Side-chain changes in a minibinder against a Synechococcus dual OB domain-containing protein

The binder covers a surface of β-strands, bordered by loops and short helices, on a dual OB domain-containing protein from an unclassified Synechococcus. The target sequence may represent one domain of that protein. All structures and effects on binding described here are computed, not measured.

Target sequence: MSYAKTIVCFANSRKMAGRCIAGKEWQNGEPGEWVRPVSSRPSHEVSEHERYYESGGDPELLDILCVSCDTPQPLPHQKENHVINPKHRWKKVGHLPWEDINSWLDNPENLWGTGESSYAGWNNRLSVGRESGVSLYLVPVEHLRLLVTRHQDTRILSVEYAASLYTRE

Starting binder, 67 residues: MSDLEFRLFIDPDDDDDGLTVTVLGRDGSETIHTRDLAGADSVRVEFTPPDADEPWFSVFQLNSRRR

Co-folded model of the target and the binder:
């Protein structure tokens, strides 16, 4: 009982020996729901054999792609998961022009809702990976910072990863 | 939103409790995985949406010590 999902690819990142791919449904040029095509392996990563296009090549960001799926497989933190049918190659059916991306943005009130206190006392903290539900977001930004800390001992180490990313052109 | 050049995608990695951030721009993209930030125990993602008076942020506790 396979079904097709046609999505605009907004994520293609390293995961184990494969990739994590996600996007929003393409519905006659209109954005739909988030979809994460996943394998049935425990880590859900998509291998090269599974994701490589019928026409050749690996999915790229903003590709419009069609993937055959067998069943939804929601997890508490990833409700958008759909298990792929690996018997069918993925198909590239288009590419979203950058000029059209604004109609595909999300408009959330916050990211990931209310967090929990961390061991280090930070508010709005989410446990990454296990029990937390975390939805995907595509949002506009003007400035981005990643502040990385280590809590291997009683000291807190912070590394600021400055948002030079917003100046890329 | 007149001068906005970037879009942010954030996805927690459920295997390693890591985090992936992808910044999409007109002429390219950059993807950062917290695993590549050398043994992080937590990461604070701080960003300023257009028209926001102050940055939004969330903090992720990374459980992974690598397998």
């Amino acid at each position: 009982m396979s079904y097709a999902k046609t999505i605009v690819c907004f994520a293609n990142s390293r995961k184990m020996a494969g990739r994590c791919i996600a996007g929003k449904e393409w519905q006659n040029g209109e954005p739909g729901e988030w979809v994460r095509p996943v394998s049935s392996r425990p880590s859900h990563e998509v291998s090269e054999h599974e994701r490589y296009y019928e026409s050749g090549g690996d999915p790229e960001l903003l590709d419009i792609l069609c993937v055959s799926c067998d069943t939804p497989q929601p997890l508490p933190h990833q409700k958008e998961n759909h298990v792929i049918n690996p018997k069918h190659r993925w198909k590239k059916v288009g590419h979203l022009p950058w000029e059209d991306i604004n109609s595909w943005l999300d408009n959330p009130e916050n990211l990931w809702g209310t967090g929990e206190s961390s061991y280090a006392g930070w508010n709005n903290r989410l446990s990454v990976g296990r029990e937390s539900g975390v939805s995907l977001y595509l949002v506009p930004v003007e400035h981005l910072r990643l502040l990385v800390t280590r809590h291997q001992d009683t000291r807190i180490l912070s590394v600021e990863y400055a948002a030079s990313l917003y100046t890329r052109e | 939103m007149s001068d906005l050049e970037f879009r942010l995608f954030i996805d927690p990695d459920d295997d390693d409790d890591g985090l992936t951030v992808t910044v999409l721009g007109r002429d390219g993209s950059e993807t950062i995985h917290t695993r590549d930030l050398a043994g992080a125990d937590s990461v604070r993602v701080e960003f300023t949406p257009p028209d926001a008076d102050e940055p939004w942020f969330s903090v992720f506790q990374l459980n992974s010590r690598r397998r």

The binder initially pairs its first strand with the backbone of target Val139, and its fourth strand with the target segment from Glu142 to Thr149. Each candidate is made from the best design so far, and all changes are in the binder.

1. Glu46 to Ile, Pro50 to Ala and Phe60 to Thr. Glu46, in the fourth strand, forms backbone hydrogen bonds and a salt bridge with target Arg145. Loop residue Pro50 rests on target Pro140 and Glu142, and Phe60, in the fifth strand, on target Trp112. Predicted affinity after these changes stands below that of the starting design. No reliable pose emerges, but losing a charge pair and an aromatic contact together is a plausible cause.

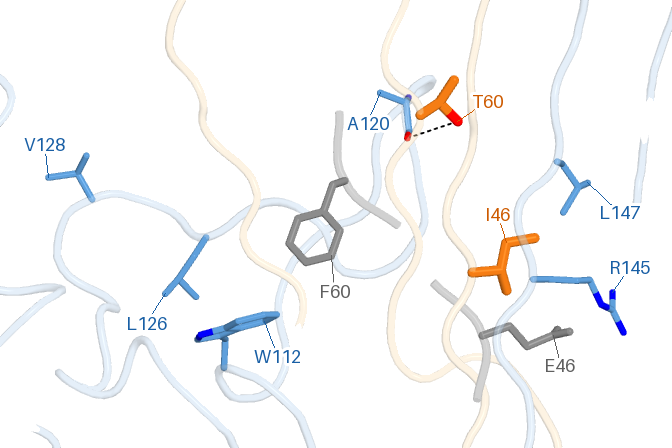
Glu46 to Ile and Phe60 to Thr near target Trp112, Arg145 and Leu147, with old side chains gray, new ones orange and target residues blue. The close-ups each come from a single predicted structure, whose polar contacts are dashed; only those that persist from model to model count as bonds in the text.

2. Leu24 to Ala, Arg26 to Val and Gly28 to Glu. Leu24, in the second strand, contacts target Leu61 and Trp98. Arg26, in the next loop, lies against target Trp98 and pairs with Glu99, while Gly28 has no steady partner. The candidate likely ranks below the starting design as a binder. Its placement is uncertain, although the two shorter side chains would be expected to cover less of target Trp98.

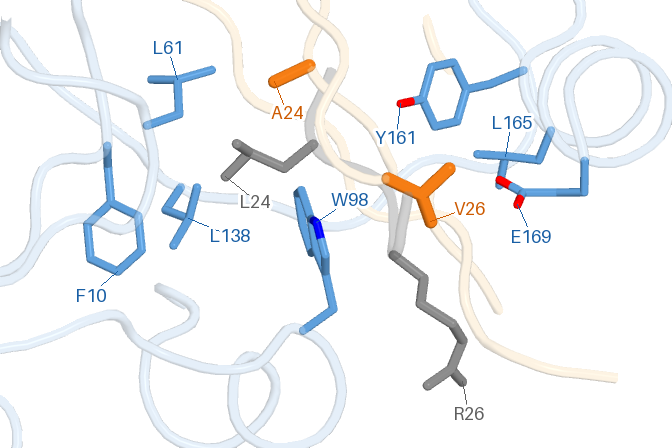
Leu24 to Ala and Arg26 to Val, with target Leu61, Trp98 and Leu138.

3. Leu24 to Arg and Ala38 to Arg. Leu24 occupies the hydrophobic patch at target Leu61 and Trp98, and the loop backbone at Ala38 hydrogen-bonds to target Arg150. Carrying both arginines, the binder is predicted to be impaired in binding. The complex is not confidently modelled. One new charge may sit poorly among nonpolar groups, and the other may repel target Arg150.

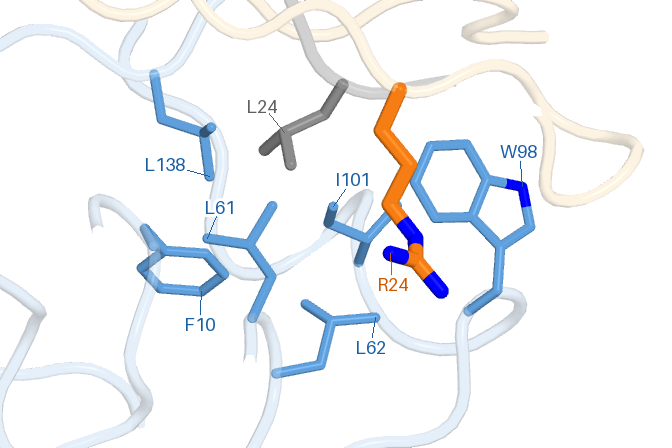
Leu24 to Arg, with target Leu61, Trp98 and Ile101.

4. Arg26 to Ala, Arg35 to Trp and Ala40 to Gly. Arg26 engages target Trp98 and Glu99. The other two, also loop residues, only graze the target: Arg35 at Arg14, and Ala40 at Val148 to Arg150. This combination is predicted to bind more loosely than the starting design. Without a dependable pose the cause is open, though alanine cannot keep the salt bridge.

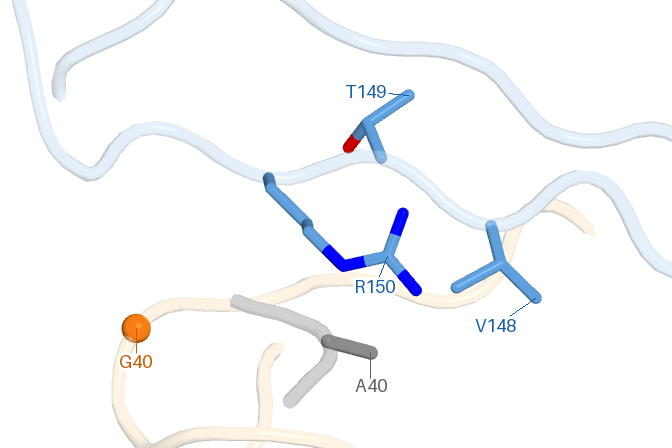
Ala40 to Gly beside target Val148, Thr149 and Arg150, with the variant laid onto the earlier pose.

5. Arg26 to Phe and Val45 to Ala. Arg26 offers target Trp98 a packing surface and Glu99 a countercharge, and Val45, in the fourth strand, touches target Leu146. After these changes, the computed affinity is lower, and the pose is unresolved. Phenylalanine supplies bulk without charge and alanine reduces the nonpolar surface, so either could be responsible.

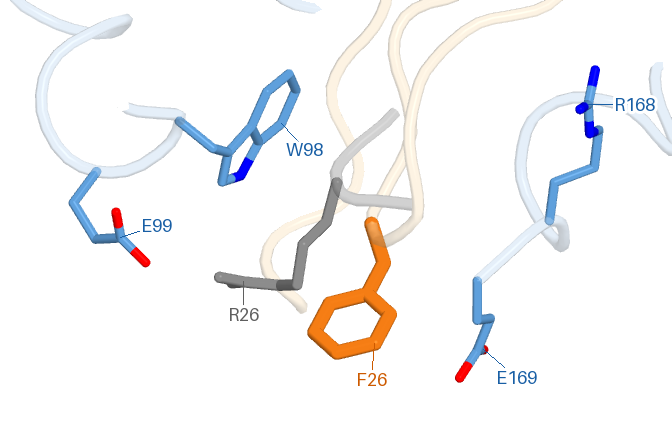
Arg26 to Phe near target Trp98 and Glu99, with the variant superposed on the earlier pose.

6. Arg7 to Tyr and Glu30 to Val. Arg7, in the first strand, lies against target Trp98, Ile101, Leu105 and Leu138 and hydrogen-bonds to Asn102. Glu30, in the third strand, pairs with target Arg168. Predicted affinity is essentially unchanged, and neither change is kept. No trustworthy pose is available to show whether the two are neutral or offset each other.

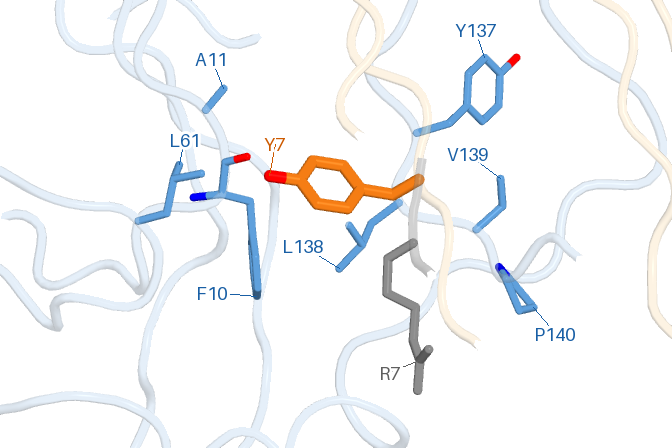
Arg7 to Tyr near target Phe10, Leu138 and Pro140, with the variant laid onto the earlier pose.

7. Phe47 to Tyr and Val59 to Ser. Phe47, in the fourth strand, sits among target Leu111, Val139, Val141 and Leu144, and Val59, in the fifth, touches target Trp122. Computed affinity stands about level with that of the starting design, which is retained. Tyr47 loses target Leu144 but hydrogen-bonds to the backbone of Pro140, while Ser59 bonds to the backbone at target Asn124 and Leu126. The polar gains may merely compensate for lost hydrophobic contact.

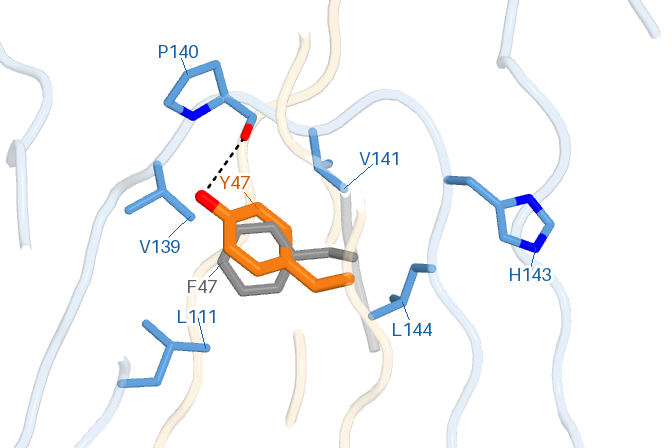
Phe47 to Tyr among target Leu111, Val139, Pro140, Val141 and Leu144.

8. Arg7 to Asn and Ile32 to Leu. Arg7 spans the patch around target Trp98 and Leu105, and Ile32, in the third strand, meets target Leu146. The candidate likely ranks alongside the starting design as a binder and is not adopted. Asn7 hydrogen-bonds to the backbone of target Phe10 instead, and Leu32 keeps the Leu146 contact. That such different side chains are tolerated suggests arginine is not essential at position 7.

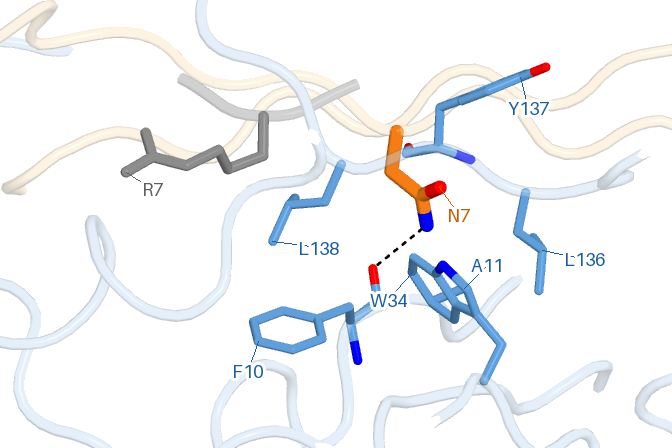
Arg7 to Asn near target Phe10, Ala11 and Leu138, with the old binder laid onto the new pose.

9. Arg26 to Lys, Glu30 to Leu and Leu62 to Gln. Arg26 and Glu30 form salt bridges with target Glu99 and Arg168, respectively, and loop residue Leu62 has no steady contact. Carrying these changes, the binder is about unchanged in predicted binding, so the starting design stays. The pose shifts: Lys26 keeps only target Trp98, Leu30 meets target Tyr166, and Gln62 remains unengaged. New contacts, including a salt bridge from binder Asp17 to target Arg125, may balance the two lost bridges.

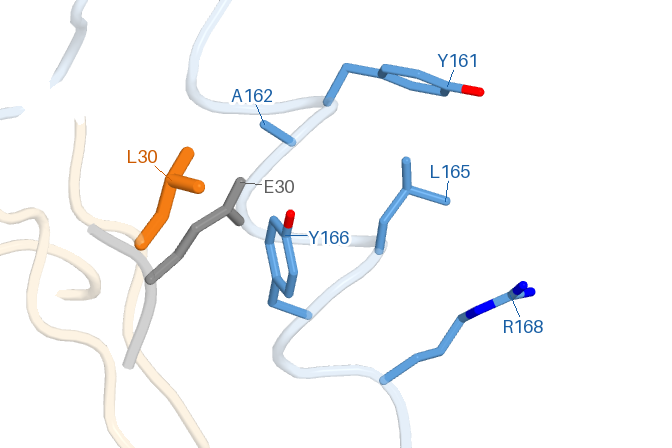
Glu30 to Leu, with target Tyr161, Tyr166 and Arg168.

10. Arg7 to Tyr, Leu8 to Val and Phe9 to Val, all in the first strand. Arg7 faces the target Trp98 patch, Leu8 pairs with target Val139 and touches Val141 and Leu144, and Phe9 contacts target Ala11, Trp34 and Leu136. This candidate is predicted to bind more tightly and becomes the best design so far. Tyr7 covers target Trp98, Ile101, Leu105 and Pro140 and keeps the hydrogen bond to Asn102. Val8 preserves the backbone pairing, and Val9 meets target Phe10, Trp34 and Leu138. Valine favors β-structure, which may help seat the strand. Tyr7 brought no gain in candidate 6, so the credit belongs to the set.

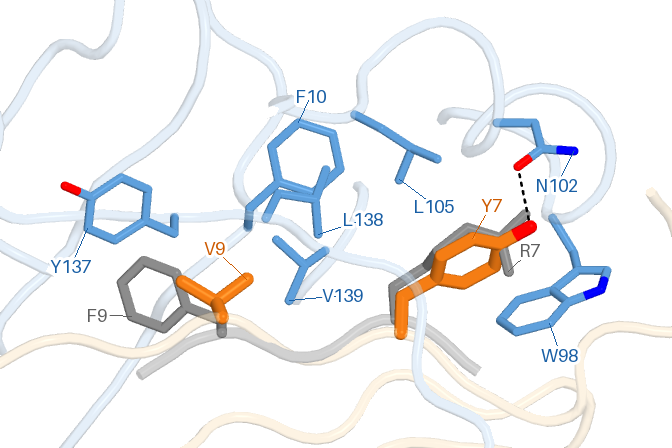
Arg7 to Tyr and Phe9 to Val, with target Phe10, Trp98, Asn102, Leu105 and Leu138.

11. Tyr7 to Gln, Pro12 to Lys and Asp13 to Ala. Tyr7 lies on the target Trp98 patch. In the following loop, Pro12 touches target Trp112 and Ser135, and Asp13 forms a salt bridge with target Lys15. After these changes, the modelled affinity is lower, and candidate 10 is retained. Gln7 keeps most of the tyrosine's partners, and Lys12 keeps target Trp112 and adds a backbone bond to Ser135, but Ala13 only brushes target Gln78. The lost salt bridge is a reasonable, though unisolated, explanation.

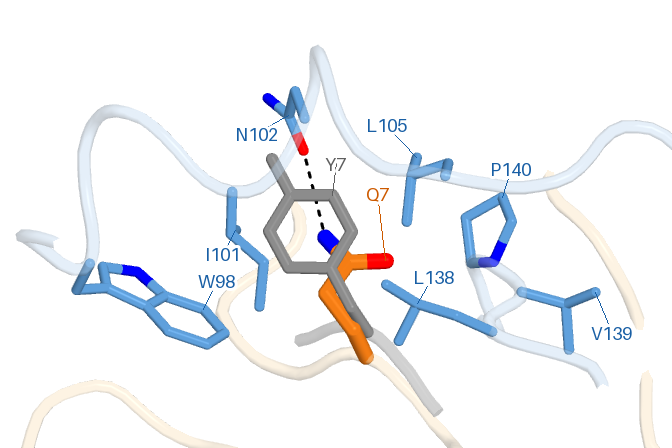
Tyr7 to Gln, with target Trp98, Ile101, Asn102, Leu105 and Pro140.

12. Asp3 to Asn and Pro12 to Leu. Asp3, near the N-terminus, has no steady partner, and Pro12 rests on target Trp112 and Ser135. Predicted affinity is improved, and both changes are carried forward. Asn3 bonds to the backbone of target Trp98 and touches Glu99, which aspartate may have repelled. Leu12 keeps both contacts and gains a backbone hydrogen bond with target Ser135. Leucine should suit the indole of Trp112, whereas the backbone bond, also made by Lys12, evidently does not ensure a gain.

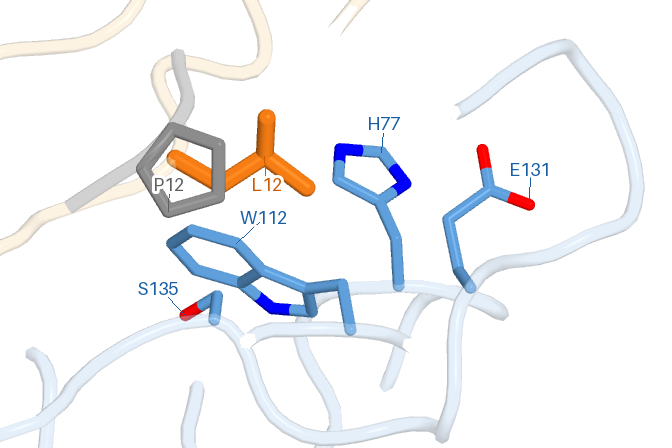
Pro12 to Leu beside target Trp112 and Ser135.

13. Phe6 to Met and Phe47 to Ile. Phe6, just before the first strand, contacts target Val141, Glu142 and Tyr166, and Phe47 lies among target Leu111, Val139, Val141 and Leu144. Predicted affinity stands above that of the best design so far, and both changes are kept. Met6 pairs with the backbone of target Val141 and reaches His143, Tyr161, Ala162, Ala163 and Tyr166. Ile47 retains all its predecessor's partners except target Leu144. Flexible methionine may fit this recess better than a rigid ring, and isoleucine suits a strand, but their contributions are not separated.

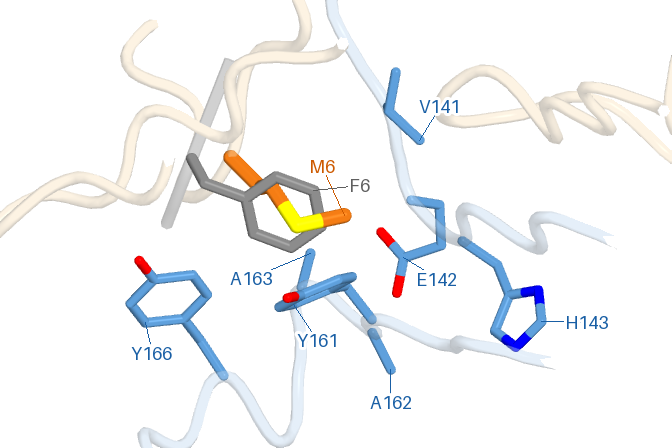
Phe6 to Met, with target Val141, His143, Tyr161, Ala163 and Tyr166.

14. Ser2 to Pro and Val45 to Ile. Ser2 only skims target Asn102, and Val45 touches target Leu146. The candidate likely ranks below the best design so far as a binder and is set aside. Pro2 makes no steady contact, and Ile45 still meets target Leu146. The contacts do not explain the decline.

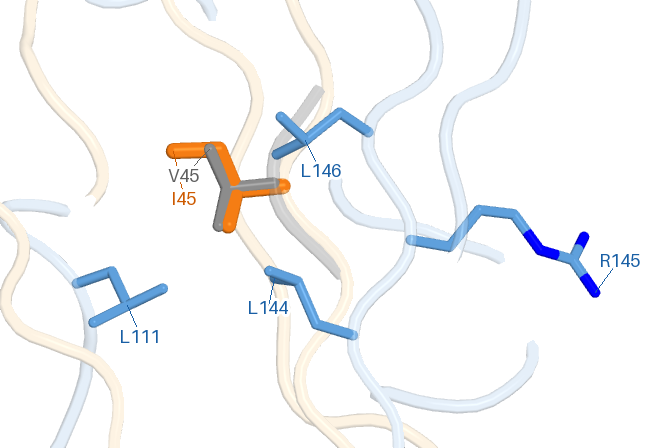
Val45 to Ile, with target Leu111, Leu144 and Leu146.

15. Asp16 to Gly and Val45 to Ile. Asp16 lies in an aspartate-rich loop without a steady target partner, and Val45 rests on target Leu146. Carrying this pair, the binder is improved in predicted binding and becomes the best design so far. Gly16 makes no steady contact and Ile45 keeps target Leu146, while binder Asp13 gains target Arg36 and Gln78. Since Ile45 also appears in candidate 14, the difference points to the accompanying changes. Glycine may relax the loop or ease its crowding of charges.

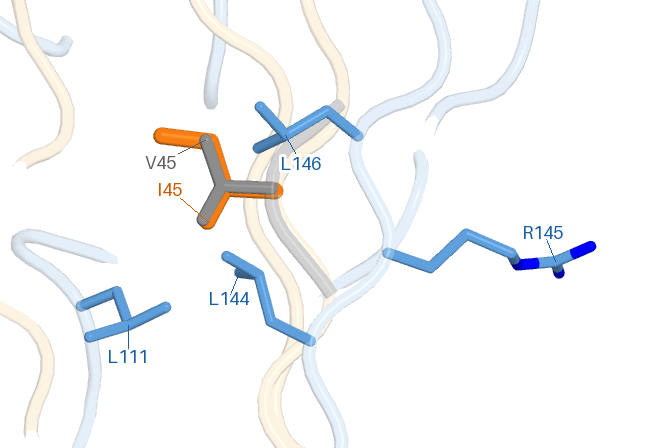
Val45 to Ile beside target Leu144, Arg145 and Leu146.

16. Leu4 to Lys and Gly39 to Glu. Both are loop residues at the edge of the interface, Leu4 grazing target Trp98, Asn102 and Pro140, and Gly39 grazing target Arg150. This candidate is predicted to bind far more loosely, and neither change is kept. The new side chains also make only marginal contact, while binder Met6 loses target His143 and binder Asp17 loses its salt bridge to target Arg14. The size of the drop is not evident from these contacts, although the loop at position 39 may need glycine's backbone freedom.

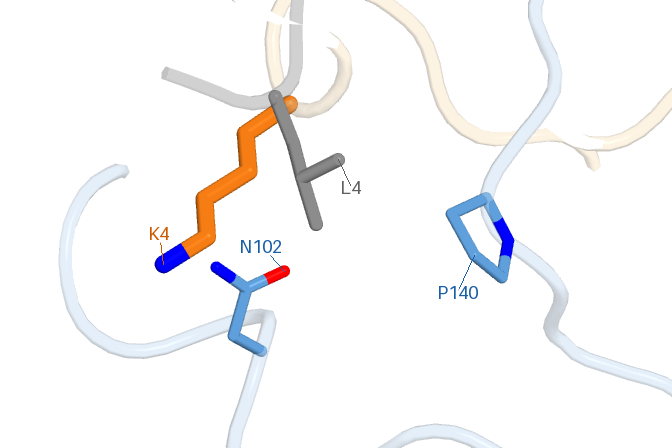
Leu4 to Lys near target Asn102 and Pro140.

The best design overall is candidate 15, which carries Asn3, Met6, Tyr7, Val8, Val9, Leu12, Gly16, Ile45 and Ile47. It is predicted to bind far better than the starting design, with a confidently modelled interface.

Final binder: MSNLEMYVVIDLDDDGDGLTVTVLGRDGSETIHTRDLAGADSVRIEITPPDADEPWFSVFQLNSRRR

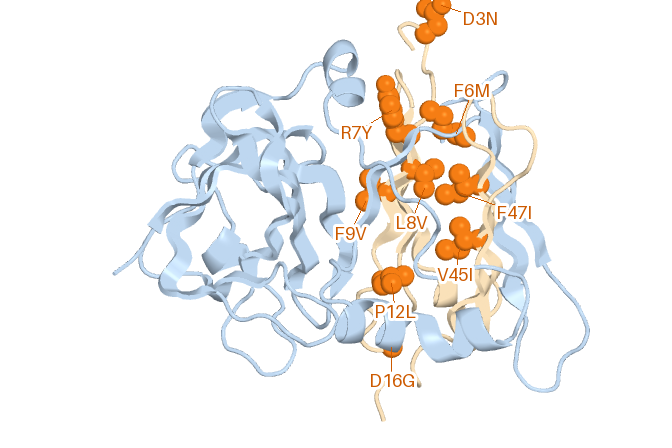
The whole final complex, with the target pale blue, the binder pale orange and side chains that differ from the start as orange spheres.

The predictions favor a binder that pairs two strands with the target backbone: positions 6 to 12 along target Val141 to Ser135, and positions 41 to 48 along target Thr149 to Glu142. These stretches favor flexible methionine at 6 toward target Tyr161 and Tyr166, tyrosine at 7 against target Trp98 and Leu105, and β-branched hydrophobic residues at 8, 9 and 47. Position 45 accepts valine or isoleucine against target Leu146, and Leu12 and Phe60 cover target Trp112.

Around this core, the favored design places acidic residues at 11, 13, 15, 17, 36 and 46 opposite target Arg14, Lys15, Arg36 and Arg145, and keeps Arg26 opposite target Glu99. Neutral residues replace aspartate at 3 and 16. The predictions disfavor combinations that remove the charge at 13, 26 or 46, shrink or charge Leu24, or introduce charges at both 4 and 39. Because every candidate combines changes, these preferences are inferences rather than single-residue effects.